# Tuning a helical minibinder against the organiser of macrodomain of Terminus of chromosome

The starting design was a helical minibinder of 92 residues: SQEELIKMIQKALKKLKRVIKGHPKKVARMMRLAKRLETESNEERIKLINQLIFIAQQLEDKNAEDEEVAQVLTLIYFLLGELKLEAEKAMQ

Its target was the organiser of macrodomain of Terminus of chromosome from a Gammaproteobacteria bacterium, represented by this sequence: MTIEKITMADQFYATQWLHVMLNKDDWLSSQIDQVVKARDEFKKICLANTPDRLNDFCKTWLSPTQWAELDKTITAARERRKSTAEQDEHHAGVNLTHRAKFILERLSKQYDCSISDVIEQHLVDRVNCDLPSN

Folding the sequences together gives this model.
Amino acid sequence: MTIEKITMADQFYATQWLHVMLNKDDWLSSQIDQVVKARDEFKKICLANTPDRLNDFCKTWLSPTQWAELDKTITAARERRKSTAEQDEHHAGVNLTHRAKFILERLSKQYDCSISDVIEQHLVDRVNCDLPSN
Amino acid sequence: SQEELIKMIQKALKKLKRVIKGHPKKVARMMRLAKRLETESNEERIKLINQLIFIAQQLEDKNAEDEEVAQVLTLIYFLLGELKLEAEKAMQ
């Protein structure tokens, strides 16, 4: 399935993907001058916050194969949003000591948020995992 | 420069606060993290940036249909990515 146009709803993830890929060595081009030029144009588009120019950028710089990779990423993001809306709640159970549960419940009340929010907001930077780079 | 990027991130977060509906604690946390960027080392900046990106992604997923919010989050994400690259470069 080929995207016809990056929409406003696609903008965040398209920018995220492009930022990562344009900064990979040898992904866009083996010619460093072209890579530098493309990065500068992308930066200008993002700073000007002009998503319509993002479509023109992709048509100018991406090969059909690279465009297909972007299309897959955008399609996956759209499907993830639909799946999240359809999955009302998905809970994973864990066994906690009473003391651990008390700590999480106390922090949940203190910050007026869910236990899941406590974990995600306060412990995420301690996780050594591959997250999308900027 | 990193200082210019930090100022731009802070400005964009103020706009986010004005346009987003809901999530006041997450926005407040983002503003506190962005303030800390001013005085931290490059290594610590990268950790703070990753936390900011994570919160931005959560907010985007919950507000994807709000075009104005999506635009502001996209700018914030780009600026955070640029700052991360500058901080990484400065550590080499």
């Amino acid at each position: 399935m080929t995207i016809e146009k990056i929409t406003m709803a696609d903008q965040f993830y398209a920018t995220q993907w492009l930022h990562v890929m344009l900064n990979k060595d040898d992904w866009l081009s083996s010619q460093i001058d072209q890579v530098v030029k493309a990065r500068d144009e992308f930066k200008k588009i993002c700073l000007a916050n002009t998503p319509d120019r993002l479509n023109d950028f992709c048509k100018t710089w991406l090969s059909p194969t690279q465009w297909a990779e972007l299309d897959k990423t955008i399609t996956a993001a759209r499907e993830r949003r639909k799946s999240t809306a359809e999955q009302d709640e998905h809970h994973a159970g864990v066994n906690l000591t009473h003391r651990a549960k008390f700590i999480l419940e106390r922090l949940s009340k203190q910050y007026d948020c869910s236990i899941s929010d406590v974990i995600e907001q306060h412990l995420v930077d301690r996780v050594n995992c591959d997250l999308p780079s900027n | 420069s990193q200082e210019e990027l930090i100022k731009m991130i802070q400005k964009a977060l103020k706009k986010l606060k004005r346009v987003i509906k809901g999530h006041p604690k997450k926005v407040a946390r983002m503003m506190r993290l962005a303030k800390r960027l001013e005085t931290e080392s490059n290594e610590e900046r990268i950790k703070l940036i990753n936390q900011l990106i994570f919160i931005a992604q959560q907010l985007e997923d919950k507000n994807a249909e709000d075009e104005e919010v999506a635009q502001v989050l996209t700018l914030i994400y780009f600026l955070l990515g640029e700052l991360k690259l500058e901080a990484e470069k400065a550590m080499q």

All structures and outcomes here were computed, and none was checked by experiment.

The binder faced the target with helices 3 and 4. Its Q57, E60, L73, T74 and Y77 gathered around target F12, while its F78 lay against target H19, F42, K43, C46 and L47. Polar links included a salt bridge from binder E60 to target R81 and hydrogen bonds from binder D61 and E82 to target Y13 and H19, respectively. Each step altered the best design so far and was compared with it.

## Step 1: Q58H

The substitution Q58H, in helix 3, left computed binding about level. Glutamine had only grazed target E120, and histidine similarly grazed target D117. Neither polar side chain seemed engaged enough to matter, and Q58 stayed.

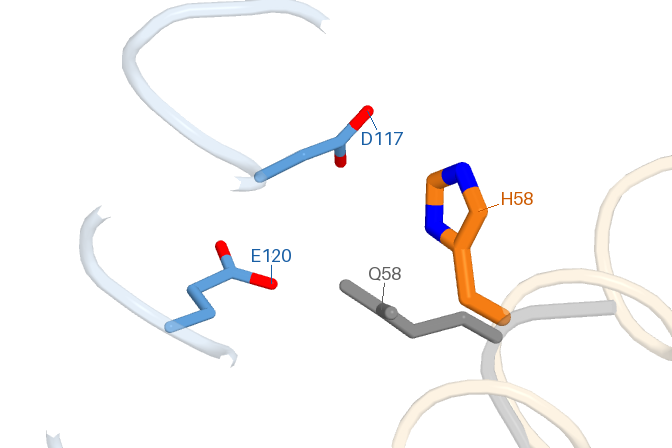
Q58H near target D117 and E120, with the old side chain in gray, the new one in orange and target residues in blue. Throughout, dashed lines are the polar contacts of just the one model drawn; the text goes by what most predictions agree on, which may be fewer bonds.

## Step 2: M8V/L73M

With M8V/L73M, the modelled interaction got much weaker. Binder M8, in helix 1, had brushed target L47, and binder L73, in helix 4, had rested on target F12. The variant could not be placed reliably on the target. A smaller valine or a more flexible methionine may have disturbed packing, but their effects could not be separated.

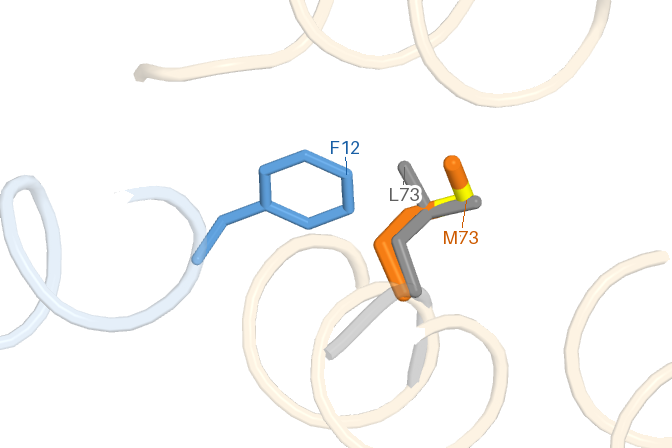
L73M beside target F12, with the variant laid onto the earlier design's pose.

## Step 3: A64R/Y77Q

A64R/Y77Q had a strongly negative predicted effect. Binder A64, in the loop before helix 4, had touched target R81, while Y77, within that helix, had lain against target F12 and Q16. No dependable binding arrangement emerged. Possible causes were repulsion between the two arginines and the loss of aromatic packing.

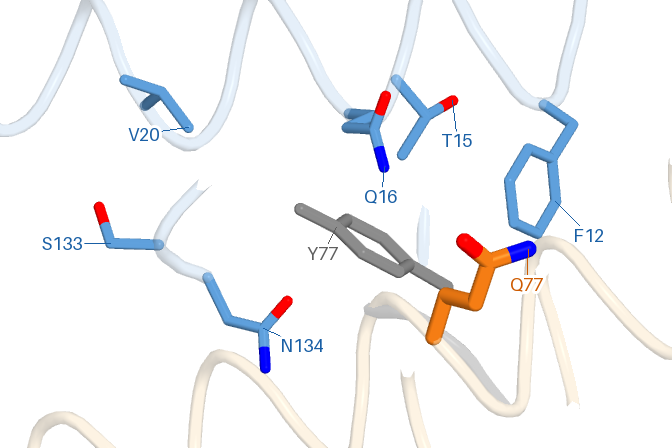
Y77Q overlaid on the earlier pose, near target F12, T15, Q16 and V20.

## Step 4: Y77M

When Y77M was tried alone, computed binding went down sharply. Methionine is hydrophobic, but lacks the flat ring that had met target F12 and Q16, and the variant's position on the target became uncertain. In this version of the binder, a flexible chain apparently could not stand in for tyrosine.

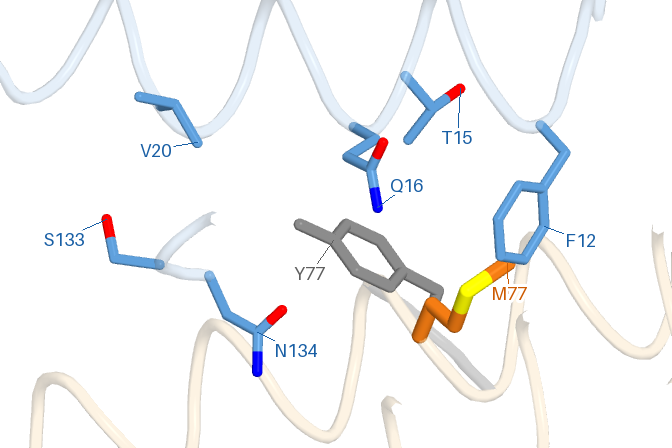
Y77M superimposed on the earlier pose, with target F12, T15, Q16 and V20.

## Step 5: Q57A/L80R

Q57A/L80R made the modelled interaction far weaker. Binder Q57, in helix 3, had leaned on target F12, whereas L80, in helix 4, had no consistent target contact. The variant gave no trustworthy complex to inspect. Alanine may have removed useful packing, or the charged arginine may have unsettled the binder's own helices.

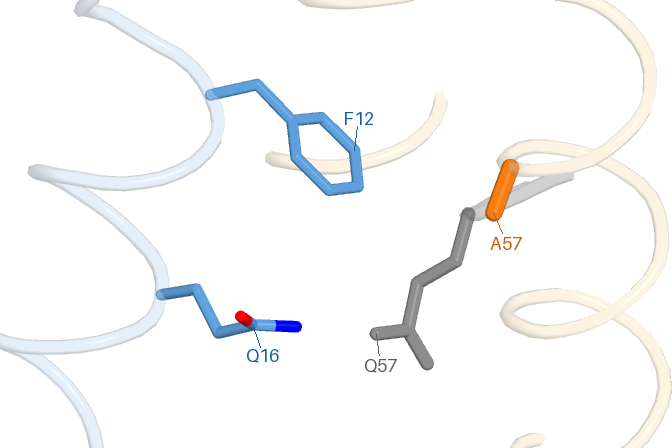
Q57A near target F12 and Q16, shown on the earlier design's pose.

## Step 6: D61I/L75K

The predicted effect of D61I/L75K was negative. In helix 3, isoleucine gave up the hydrogen bond from D61 to target Y13 and only skimmed that residue. In helix 4, L75 had hardly reached target C46 and L47, but lysine packed against L47 and hydrogen-bonded to its backbone.

Binder M8 and L79 also settled against target L47, and binder E60 took up a hydrogen bond to target Y13. These gains did not explain the decline, though placing a charge beside a hydrophobic patch may have carried a cost.

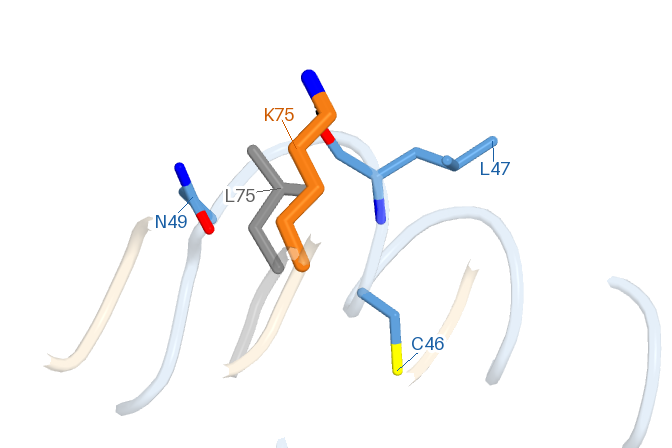
L75K with target C46, L47 and N49.

## Step 7: K84M

After K84M, in helix 4, computed binding fell steeply. The lysine had made no lasting contact with the target, yet the variant had no convincing docked position. The contacts did not account for this result.

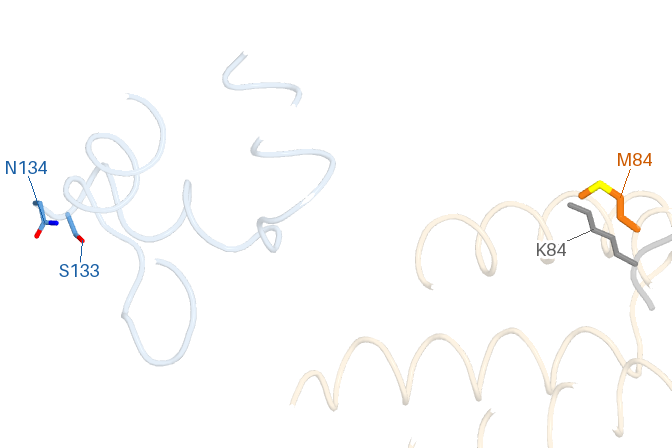
K84M with target S133 and N134.

## Step 8: F78E

F78E, also in helix 4, greatly weakened the modelled interaction. Phenylalanine had nestled among target H19, F42, K43, C46 and L47, and with glutamate no reliable placement was found. This largely hydrophobic patch probably suited a ring much better than a carboxylate, which is costly to pull out of water. The starting design remained the best so far.

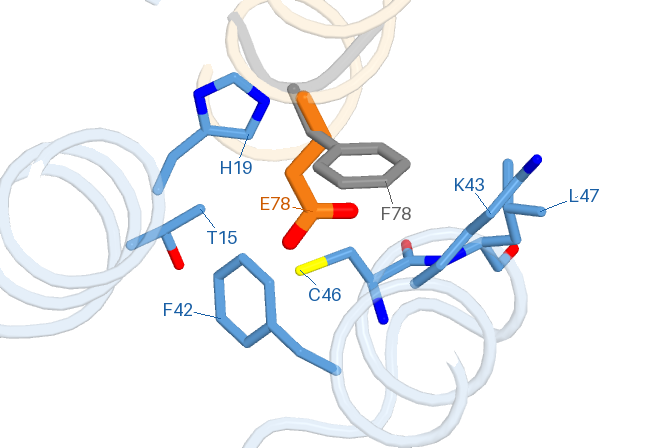
F78E laid onto the earlier pose, among target T15, H19, F42, K43, C46 and L47.

## Step 9: E60T

With E60T, in helix 3, computed binding went up. Threonine kept the packing against target F12 but lost the salt bridge to target R81. Meanwhile, binder D61 came to rest against R81, and binder F54 against target D117.

Exposed salt bridges often contribute little, and a compact side chain may have let the helix sit more comfortably. E60T was carried forward.

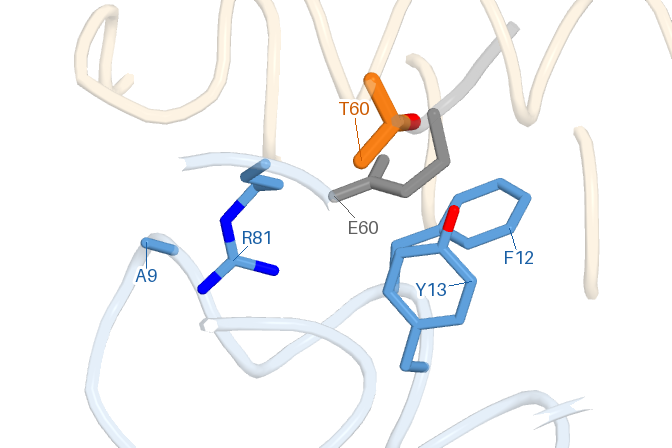
E60T with target A9, F12, Y13 and R81.

## Step 10: G81L

For G81L, in helix 4, the predicted effect was strongly negative. Glycine had scarcely met target H19, while leucine pressed against both Q16 and H19. Binder Y77 gained a hydrogen bond to target Q16, binder F78 replaced it against target T15, and binder K25 lost contact with target D112. The extra bulk may have forced a poorer overall fit despite the new contacts. Glycine stayed.

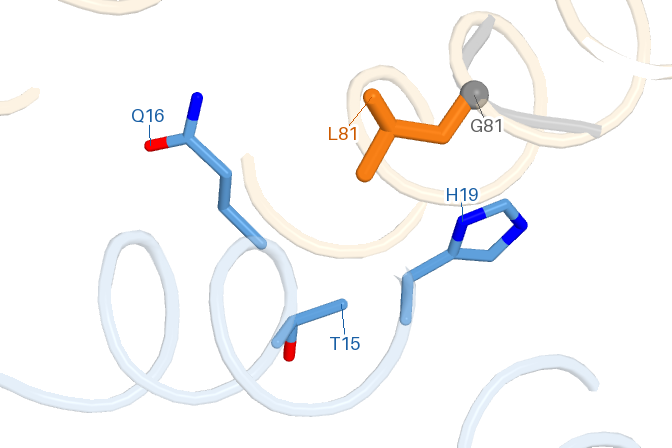
G81L near target T15, Q16 and H19, with the old binder laid onto the new pose.

## Step 11: K25I

K25I, in helix 2, left the modelled interaction about as strong as before. Lysine had lain against target D112, and isoleucine instead met target Y111, C113, Q121 and H122. Binder R29 and K62 gained salt bridges to target D125 and D117, respectively, and binder K26 reached target Q121. However, binder R29 left target Y111, and binder F54 left target D117 and Q121. The gains and losses appeared to cancel, and the substitution was not kept.

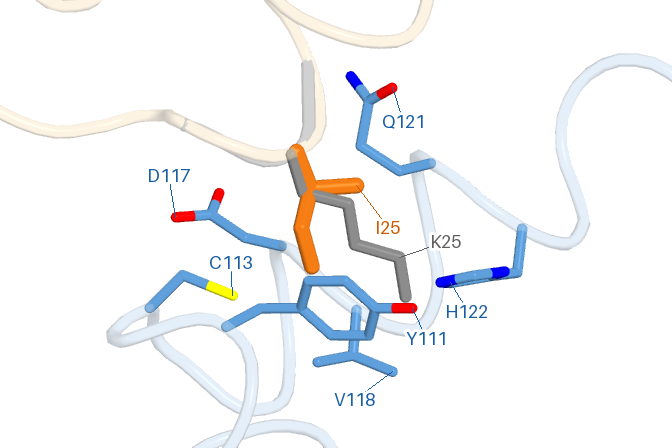
K25I among target Y111, C113, Q121 and H122, with the old binder overlaid on the new pose.

## Step 12: A70I/Y77G

The helix 4 pair A70I/Y77G made the modelled interaction stronger. Alanine had only brushed target M8 and Q11, whereas isoleucine packed against M8, a good match of hydrophobic side chains. Glycine surrendered the tyrosine's packing against target F12, T15 and Q16, retaining faint contact with F12 and Q16. Binder L73 also came away from target F12.

Tyrosine was therefore dispensable here, despite the result with Y77M. The isoleucine may have compensated, or removing the side chain may have let the helix settle differently, and E60T was now present too. Neither substitution was tested alone, and both were carried forward.

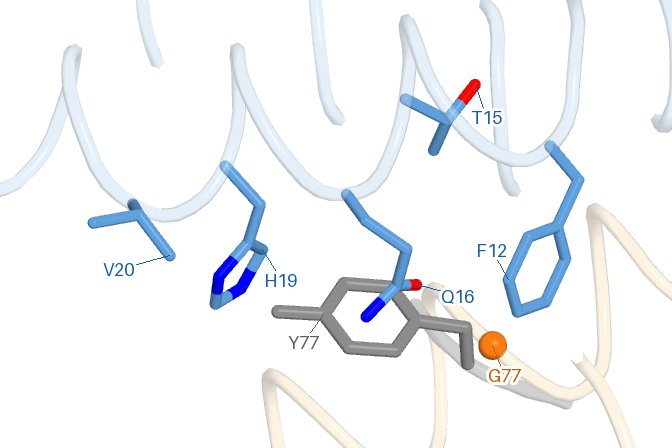
Y77G with target F12, T15, Q16, H19 and V20.

## Step 13: D61Y

D61Y, in helix 3, was roughly neutral in its predicted effect. Aspartate had hydrogen-bonded to target Y13 and rested on target R81. Tyrosine lost that bond but spread across target R81 and T84, while binder Q57 lost its packing against Y13. The broad ring may have made up for those losses, but D61 was retained.

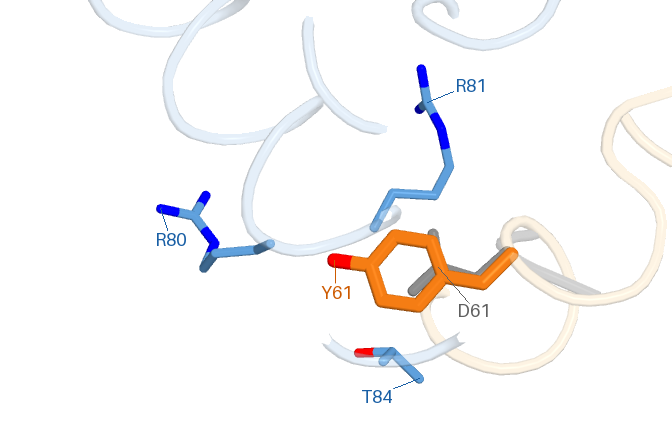
D61Y near target R80, R81 and T84, with the old binder superimposed on the new pose.

## Step 14: A56E/Q57R

A56E/Q57R sent computed binding far down. Both original helix 3 residues had packed against target F12, with Q57 also reaching target Y13. The variant could not be docked with any certainty. Larger, charged side chains plausibly suited this aromatic surface poorly, although either substitution could have been responsible.

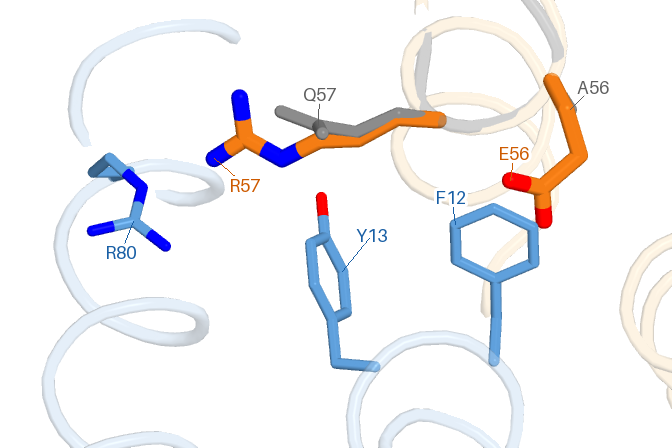
A56E/Q57R on the earlier pose, near target F12, Y13 and R80.

## Step 15: E65Q/E82Y

Following E65Q/E82Y, the modelled interaction got weaker. Binder loop position 65 made only glancing contact with target M8 either way. In helix 4, E82 had formed a hydrogen bond to target H19 and a salt bridge to target K43, whereas tyrosine packed against and hydrogen-bonded to K43 alone.

Binder Q71 and T74 gained contacts with target N49, and binder F78 gained a backbone hydrogen bond to target Q16 but left target L47. Losing the charge pair and shifting F78 may have outweighed the gains, though E82Y was not tested separately.

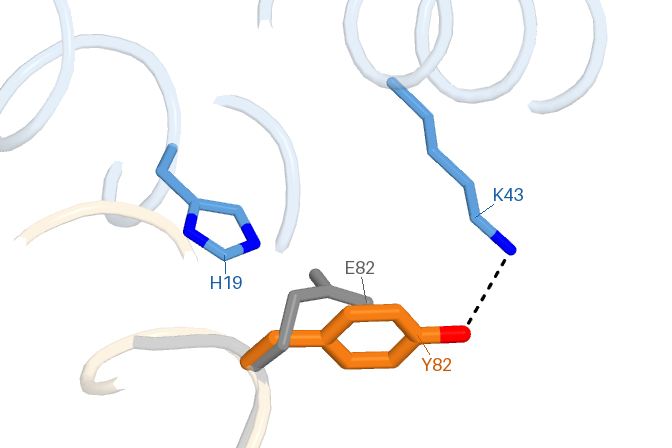
E82Y beside target H19 and K43, with the old binder placed on the new pose.

## Step 16: L85F

L85F, in helix 4, had a negative predicted effect. Leucine had spanned target H19 and N23, but phenylalanine met only N23. Binder E82 added packing and a backbone hydrogen bond to target H19, evidently without making up the difference. The rigid ring probably fitted this spot less well, and leucine stayed.

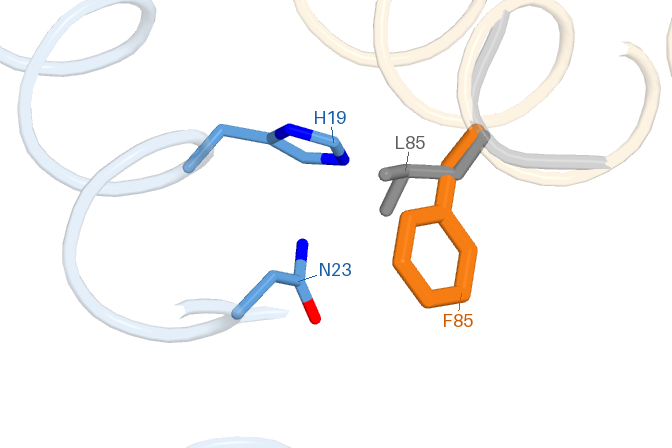
L85F beside target H19 and N23, with the old binder aligned to the new pose.

## Step 17: E67A/G77N

With E67A/G77N, both in helix 4, computed binding held about steady. Alanine touched target M8 as glutamate had, suggesting that this contact needed no charge. Asparagine packed against target F12 and Q16, which glycine had hardly reached, and hydrogen-bonded to Q16. Binder Q57 also bonded to target Q16, and binder L73 returned to target F12. The added contacts brought no net predicted gain, and the pair was not kept.

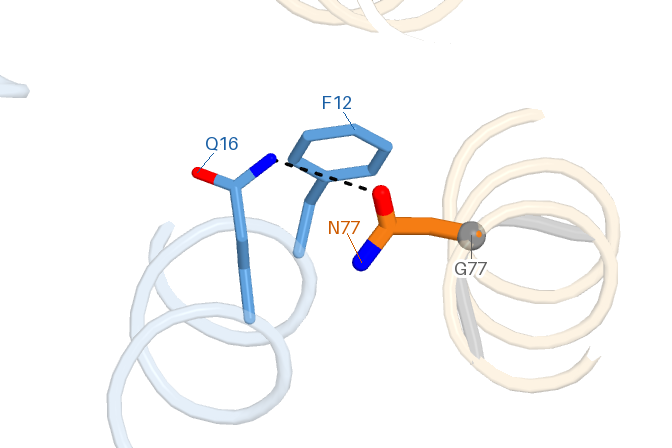
G77N near target F12 and Q16, with the old binder laid onto the new pose.

## The final design and what the target favored

The best design overall came from step 12 and carried E60T/A70I/Y77G, with a modelled interaction far stronger than at the start and a confidently predicted interface.

Its sequence was: SQEELIKMIQKALKKLKRVIKGHPKKVARMMRLAKRLETESNEERIKLINQLIFIAQQLTDKNAEDEEVIQVLTLIGFLLGELKLEAEKAMQ

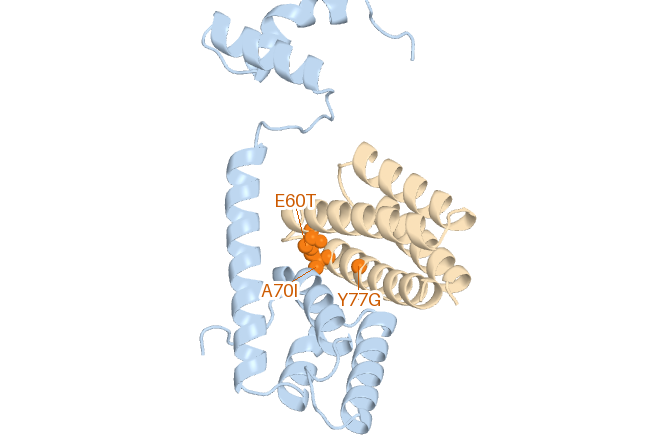
The whole final complex, with the target in pale blue, the binder in pale orange and side chains that differ from the start as orange spheres.

The predictions favored a binder that surrounded target F12 with small or medium uncharged side chains, namely A56, Q57, T60 and T74, the last also hydrogen-bonding to the target backbone. Nearby, binder D61 engaged target Y13 and R81, although tyrosine served about equally well. Hydrophobic I70 against target M8 was favored together with G77, and what binder position 77 tolerated may have depended on its neighbors.

Farther along helix 4, the predictions favored aromatic F78 in the patch around target F42, C46 and L47, acidic E82 between target H19 and K43, and aliphatic L85 against target H19 and N23. They argued against a negative charge at binder position 78, added bulk at 81 or 85, and methionine at 84 or, in the starting design, at 77. Paired substitutions that put charges at binder positions 56 and 57, at 64, at 75 or at 80 also fared poorly. Throughout, extra contacts alone were an unreliable guide to stronger computed binding.